# Mutating a minibinder against a bacterial tRNA methyltransferase

The binder covers a mostly helical surface of a putative bacterial tRNA (cytidine(34)-2'-O)-methyltransferase, where hydrophobic side chains lie among acidic and basic ones.

Target sequence: MPLNIVLIEPEIPNNTGNIGRLALATGSKLHLVKPFGFEIDDKRLKRAGLDYWQHLEVIYYDNIDEFFLKNKDAKMVLLSSYGTKTHWDIDFTDDMFLVFGKESVGLPKPLIERYKTQLFKIPLYSKSIRSLNLANAVGIVVYEGLRQIK

Starting binder, 91 residues: PSEEERREVAVGLRKLIALLRDWRRRATDPHEKKFAGLAEEEARRQLRRGAGFEQLEELFFIVYSFFKRRRKDPQAARALREFTALIREFR

Here is the predicted structure of the unmutated complex.
Amino acid sequence: MPLNIVLIEPEIPNNTGNIGRLALATGSKLHLVKPFGFEIDDKRLKRAGLDYWQHLEVIYYDNIDEFFLKNKDAKMVLLSSYGTKTHWDIDFTDDMFLVFGKESVGLPKPLIERYKTQLFKIPLYSKSIRSLNLANAVGIVVYEGLRQIK
Amino acid sequence: PSEEERREVAVGLRKLIALLRDWRRRATDPHEKKFAGLAEEEARRQLRRGAGFEQLEELFFIVYSFFKRRRKDPQAARALREFTALIREFR
């Protein structure tokens, strides 16, 4: 139960909401790294009918540095178009951390350089698009992981 | 890691701990205080484990990045200069 979904500085609330539903459905933990491009508060979540958020294990981090400090021993992969291997090549294990960047620009450049051997991409086969929606990308990677480990 | 490597890394970790303690006392931002405390705790854990250069470099990178991201704050800029000087001692 085994995967950890990490969103670095997510910008679009609908994506984060959809990924939260995905995390609950798959028994995954959700890690949210500030700053966010939106406000999350308890009243708004209840009012929007996001009661499932209360059942979800969500871990918050003040910033990207705290995330890596607290999880430096974790096995992790990072999703980026700069990866040379695809998500199919990930050797998934229980409790693995799957790190995703923000919607507008993806992962910060220093992370891409520091963790270049841990970068994987979802291949695109059309020139008409430049990226997948973040929630779709998370779903694709998480379910490939579940296919490998379940 | 070799015994010599462990001893050199231990020197680096003790210097990092001292710098983080000093920073923690000087910082006024609760966020910076929290990070410095967490980083100090991690440095002490690595010291107890007899960590090698790989672990020291990872910790240096994380701490350096934290202060670099905040360098507009004069105290964080000072911390960054102190960390830079510490890193150079190991080259």

Binder helices 2 and 3 meet target residues 62–73 and 110–115. All structures and outcomes here are computed, not measured in an assay. Each candidate is built on, and compared with, the best design so far, called the reference.

1. The mutations p.Glu32Gln/p.Tyr64Ala alter residues in binder helices 2 and 3 that make no lasting contact with the target. The candidate is predicted to outperform the starting design and becomes the reference. Neither new residue engages the target, while binder Glu58 gains packing against target Lys72, binder His31 leaves target Asp62, and binder Lys34 is no longer near the like charge of target Lys70. The benefit appears indirect and cannot be assigned to either mutation.

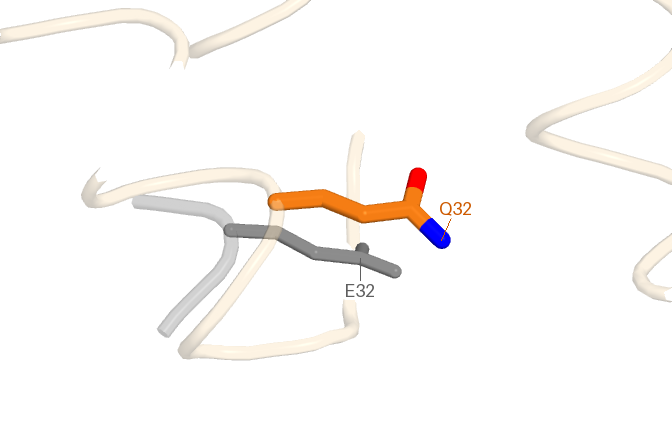
The p.Glu32Gln site, with the old side chain gray and the new one orange; target residues, blue in close-ups, are too distant to appear here. Throughout, dashed lines are the polar contacts of just the one model drawn; the description keeps to bonds found in a majority of the models.

2. In helix 3, p.Glu57Asp shortens an acidic side chain that only grazes target Arg114. With this mutation, the binder's hold is expected to tighten, and the candidate becomes the reference. Asp57 forms a salt bridge with that arginine, probably because the shorter chain places its carboxylate better.

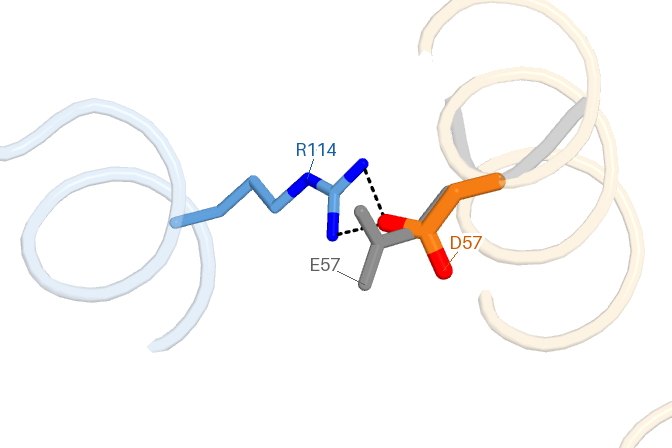
The p.Glu57Asp site with target Arg114.

3. In helix 3, p.Arg70Lys replaces an arginine that forms a salt bridge with target Asp65. The predicted interaction suffers, and the reference stands. Lys70 makes no persistent contact, although binder Ser65 gains a hydrogen bond to target Asp65. Positive charge alone seems insufficient without arginine's reach and broad guanidinium group.

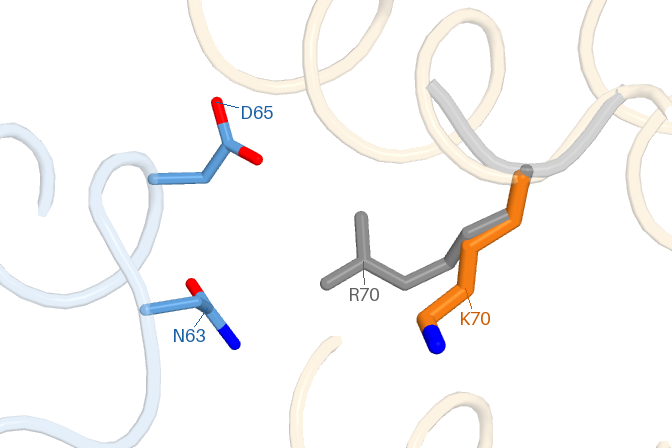
The p.Arg70Lys site with target Asn63 and Asp65.

4. In helix 3, p.Phe61Glu puts an acid in place of a ring that lies against target Arg114. It greatly impairs predicted binding and is dropped. Glu61 merely brushes the arginine, binder Asp57 and Glu58 lose their salt bridges to it, and Glu58 loses its hydrogen bond to target Tyr115, pairing instead with target Lys72. The ring may hold the arginine in position for this polar network.

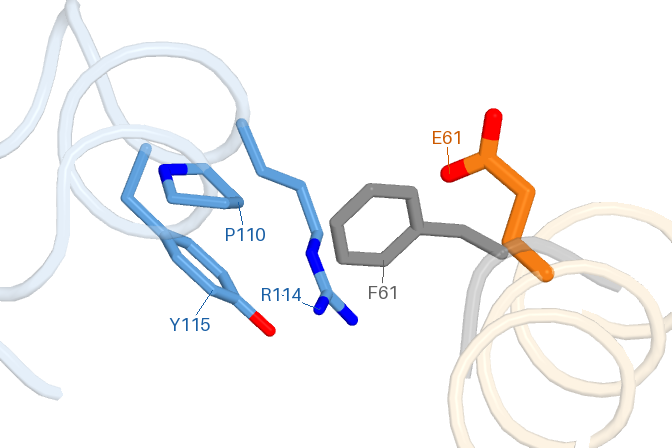
The p.Phe61Glu site with target Pro110, Arg114 and Tyr115.

5. In helix 2, p.Lys34Met removes a charge that pairs with target Asp62 and Glu66. The model suggests far lower affinity than before, so Lys34 stays. The candidate cannot be placed reliably on the target, leaving its contacts unknown. Methionine is similar in size but neutral, which suggests that the salt bridges anchor the binder.

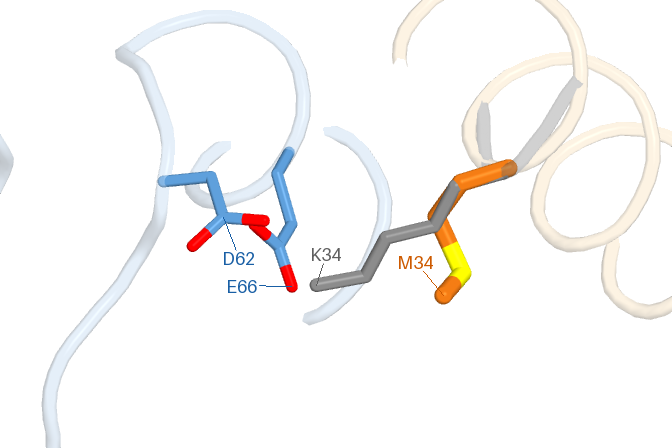
The p.Lys34Met variant laid onto the reference pose, with target Asp62 and Glu66.

6. In helix 3, p.Ser65Tyr enlarges a residue in marginal contact with target Asp65. The candidate is predicted to perform much like the reference, which is retained. Tyr65 packs against target Pro110 and Leu111, and binder Phe61 adds contacts with target Leu111 and Tyr115. The contacts do not explain why this extra packing brings no clear gain.

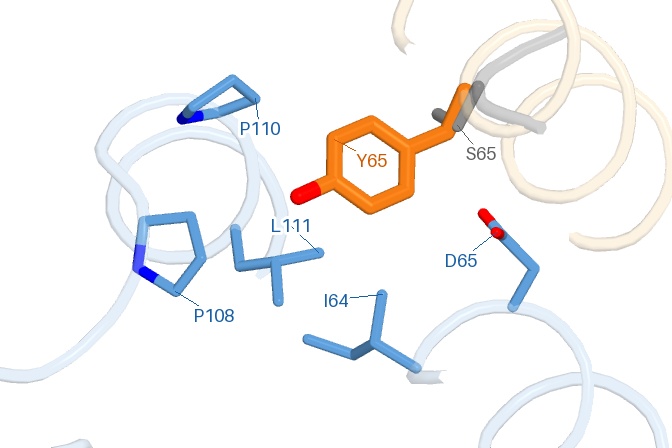
The p.Ser65Tyr site with target Ile64, Asp65, Pro108, Pro110 and Leu111.

7. The mutation p.Phe61Ile exchanges the ring against target Arg114 for a branched aliphatic group. With it, the modelled hold loosens greatly, and Phe61 stays. Ile61 still packs against the arginine, but binder Asp57 loses its salt bridge there, and binder Glu58 loses its hydrogen bond and packing with target Tyr115. Hydrophobicity apparently cannot substitute for a flat aromatic face.

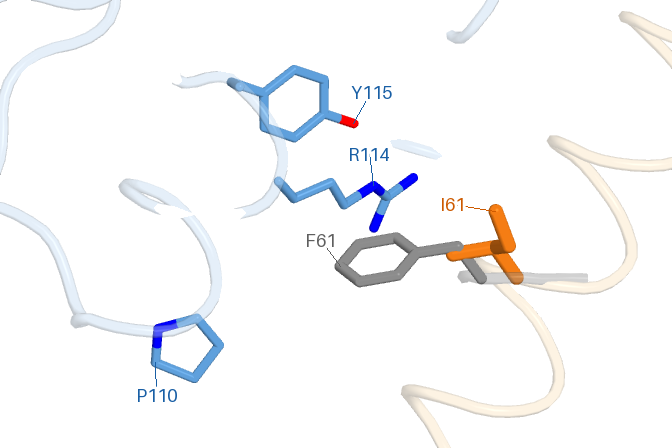
The p.Phe61Ile site with target Pro110, Arg114 and Tyr115.

8. In helix 3, p.Ile62Phe enlarges a side chain resting on target Phe68 and Leu69. The computed interaction suffers, and the reference is unchanged. Phe62 keeps both partners and also reaches target Asp65, Leu111 and Tyr115. However, binder Glu42 loses its packing against target Leu69, and the salt bridge of binder Glu58 shifts from target Arg114 to Lys72. The added bulk probably displaces well-placed neighbors.

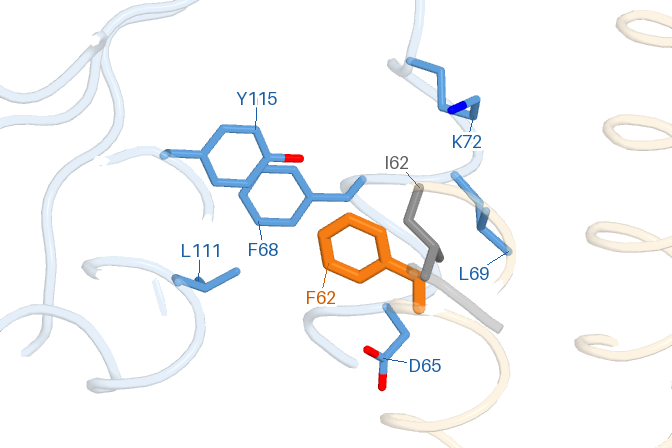
The p.Ile62Phe site with target Asp65, Phe68, Leu69, Lys72, Leu111 and Tyr115.

9. The mutation p.Phe61Met substitutes a flexible thioether for the ring on target Arg114. It sharply impairs predicted binding and is set aside. Met61 scarcely reaches the arginine, binder Asp57 and Glu58 no longer pair with it, and the hydrogen bond to target Tyr115 disappears. Three chemically different replacements thus point to a need for the ring.

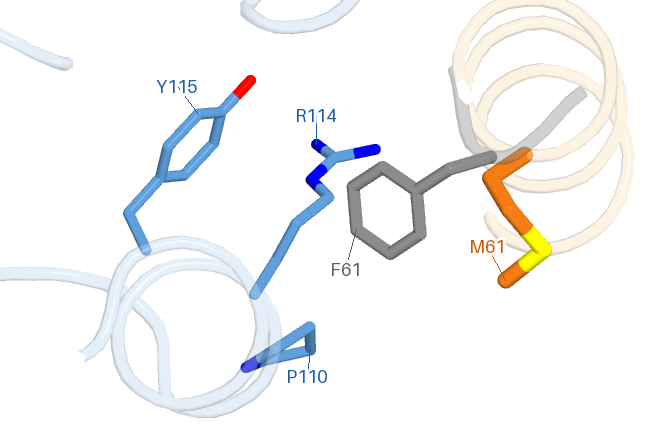
The p.Phe61Met site with target Pro110, Arg114 and Tyr115.

10. In helix 2, p.Gln46Asp introduces an acid where glutamine lightly touches target Lys72 and Asp73. The model suggests higher affinity than before, making this the reference. Asp46 forms a salt bridge with target Lys72, and binder Asp57 adds a backbone hydrogen bond with target Arg114. These gains presumably outweigh having Asp46 near target Asp73 and binder Arg45 and Arg49 near target Lys72.

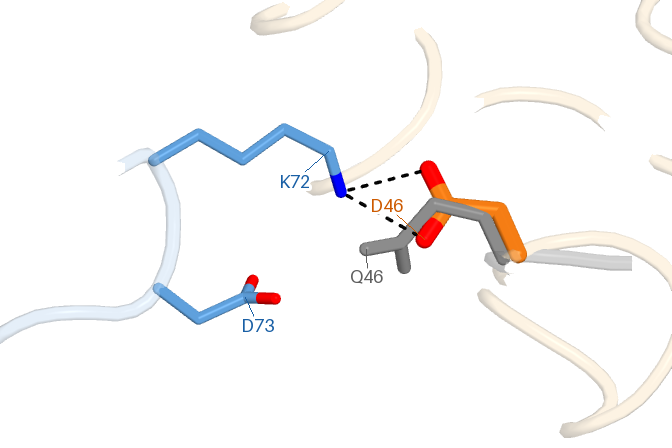
The p.Gln46Asp site with target Lys72 and Asp73.

11. In helix 2, p.Leu38Gln places an amide where leucine packs against target Glu66 and Lys70. The candidate is predicted to underperform the reference and is not kept. Gln38 packs against and hydrogen-bonds to the glutamate but loses the lysine. Leucine likely suits the hydrocarbon stems of these charged residues better.

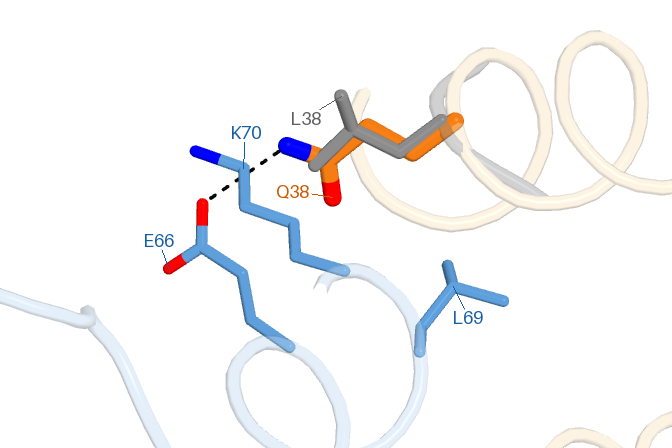
The p.Leu38Gln site with target Glu66, Leu69 and Lys70.

12. The mutations p.Glu42Gln/p.Arg70Lys alter both interface helices. Binder Glu42 packs against target Leu69 and Lys72 and pairs with that lysine near target Asp73, while binder Arg70 pairs with target Asp65. With both mutations, the hold is expected to loosen, so neither is kept. Gln42 preserves the packing, but both salt bridges vanish, and binder Ser65 gains a hydrogen bond to target Asp65. Since p.Arg70Lys was unfavorable alone, the effect of p.Glu42Gln remains uncertain.

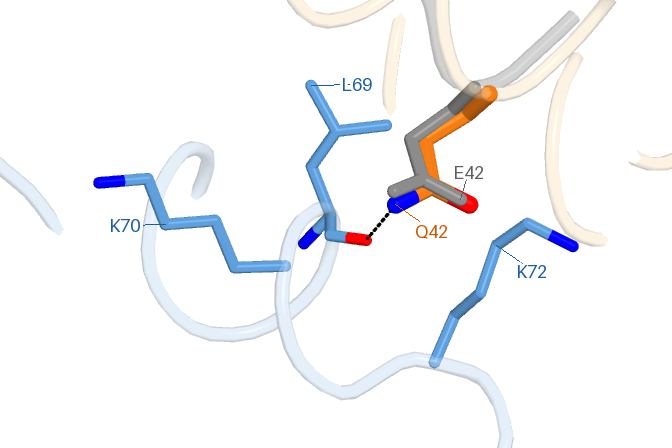
The p.Glu42Gln site with target Leu69, Lys70 and Lys72.

13. In helix 2, p.Phe35Tyr adds a hydroxyl to a ring lying on target Asp65 and Leu69. The modelled interaction suffers, and Phe35 stays. Tyr35 has the same partners, so the contacts offer no explanation. Partly burying the hydroxyl may carry a desolvation cost.

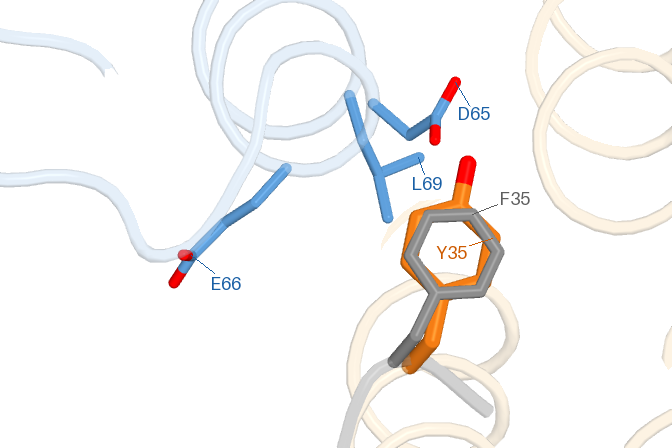
The p.Phe35Tyr site with target Asp65, Glu66 and Leu69.

14. In helix 4, p.Phe83Leu shrinks a residue with no sustained target contact. It improves predicted binding and enters the reference. Leu83 also stays clear of the target, so the contacts do not explain the gain, although the binder's own helices may pack differently.

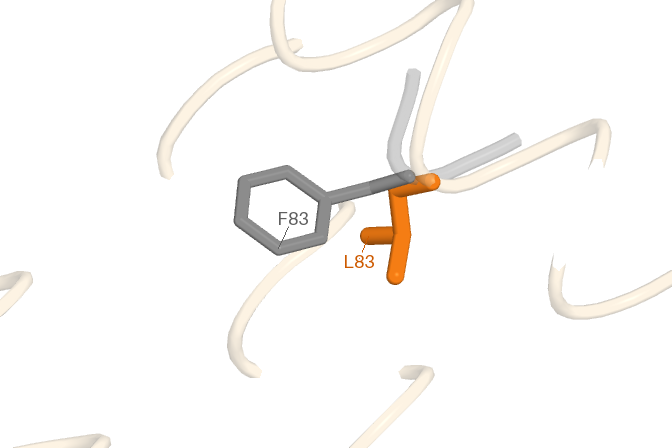
The p.Phe83Leu site, with no target residue near enough to draw.

15. In helix 2, p.Phe35Tyr/p.Ala39Leu enlarges two residues that touch target Leu69, the first also touching target Asp65. The model suggests far lower affinity than before, and the reference stands. No dependable binding pose emerges. The loss exceeds that seen with p.Phe35Tyr alone, suggesting that Leu39 crowds target Leu69, though it is not tested separately.

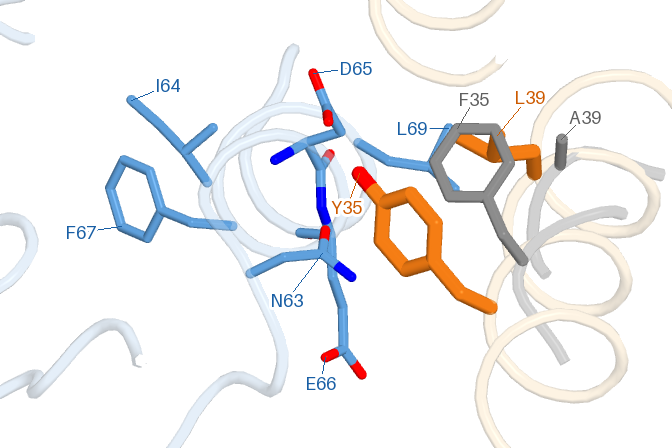
The p.Phe35Tyr/p.Ala39Leu variant laid onto the reference pose, with target Asn63, Ile64, Asp65, Glu66, Phe67 and Leu69.

The best design of the series is candidate 14, carrying p.Glu32Gln/p.Gln46Asp/p.Glu57Asp/p.Tyr64Ala/p.Phe83Leu. Its predicted binding is far better than that of the starting design, and its interface is modelled with confidence.

Final sequence: PSEEERREVAVGLRKLIALLRDWRRRATDPHQKKFAGLAEEEARRDLRRGAGFEQLDELFFIVASFFKRRRKDPQAARALRELTALIREFR

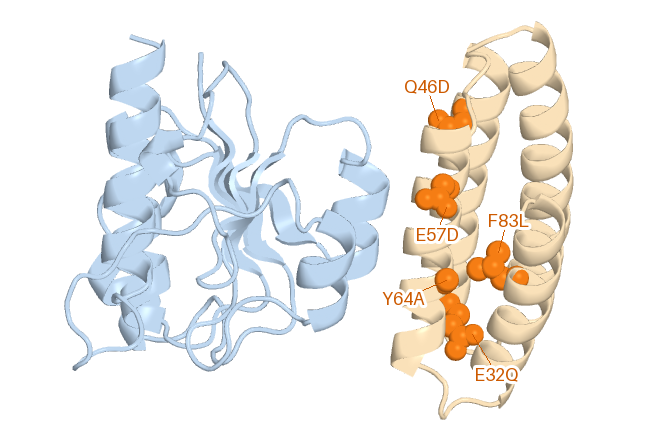
The final complex, with the target pale blue, the binder pale orange and side chains that differ from the start as orange spheres.

Against this target, the predictions favor a closely fitted hydrophobic center bordered by salt bridges. Binder Phe35, Ala39 and Ile62 cover target Leu69, binder Leu38 lies along target Glu66 and Lys70, and binder Phe61 presents an aromatic face to target Arg114 and Tyr115. Around them, the favored binder charges are Lys34 for target Asp62 and Glu66, Arg70 for target Asp65, and the short acids Asp46 and Asp57 for target Lys72 and Arg114, respectively.

The predictions most strongly disfavor removing the ring at binder position 61, neutralizing position 34, or enlarging positions 35 and 39 together. They also disfavor added polarity at 35 or 38, a bulky ring at 62 and lysine at 70. They reward some changes away from the interface, but at the interface they favor keeping the fit and pairing the target's charges over simply touching more of its surface.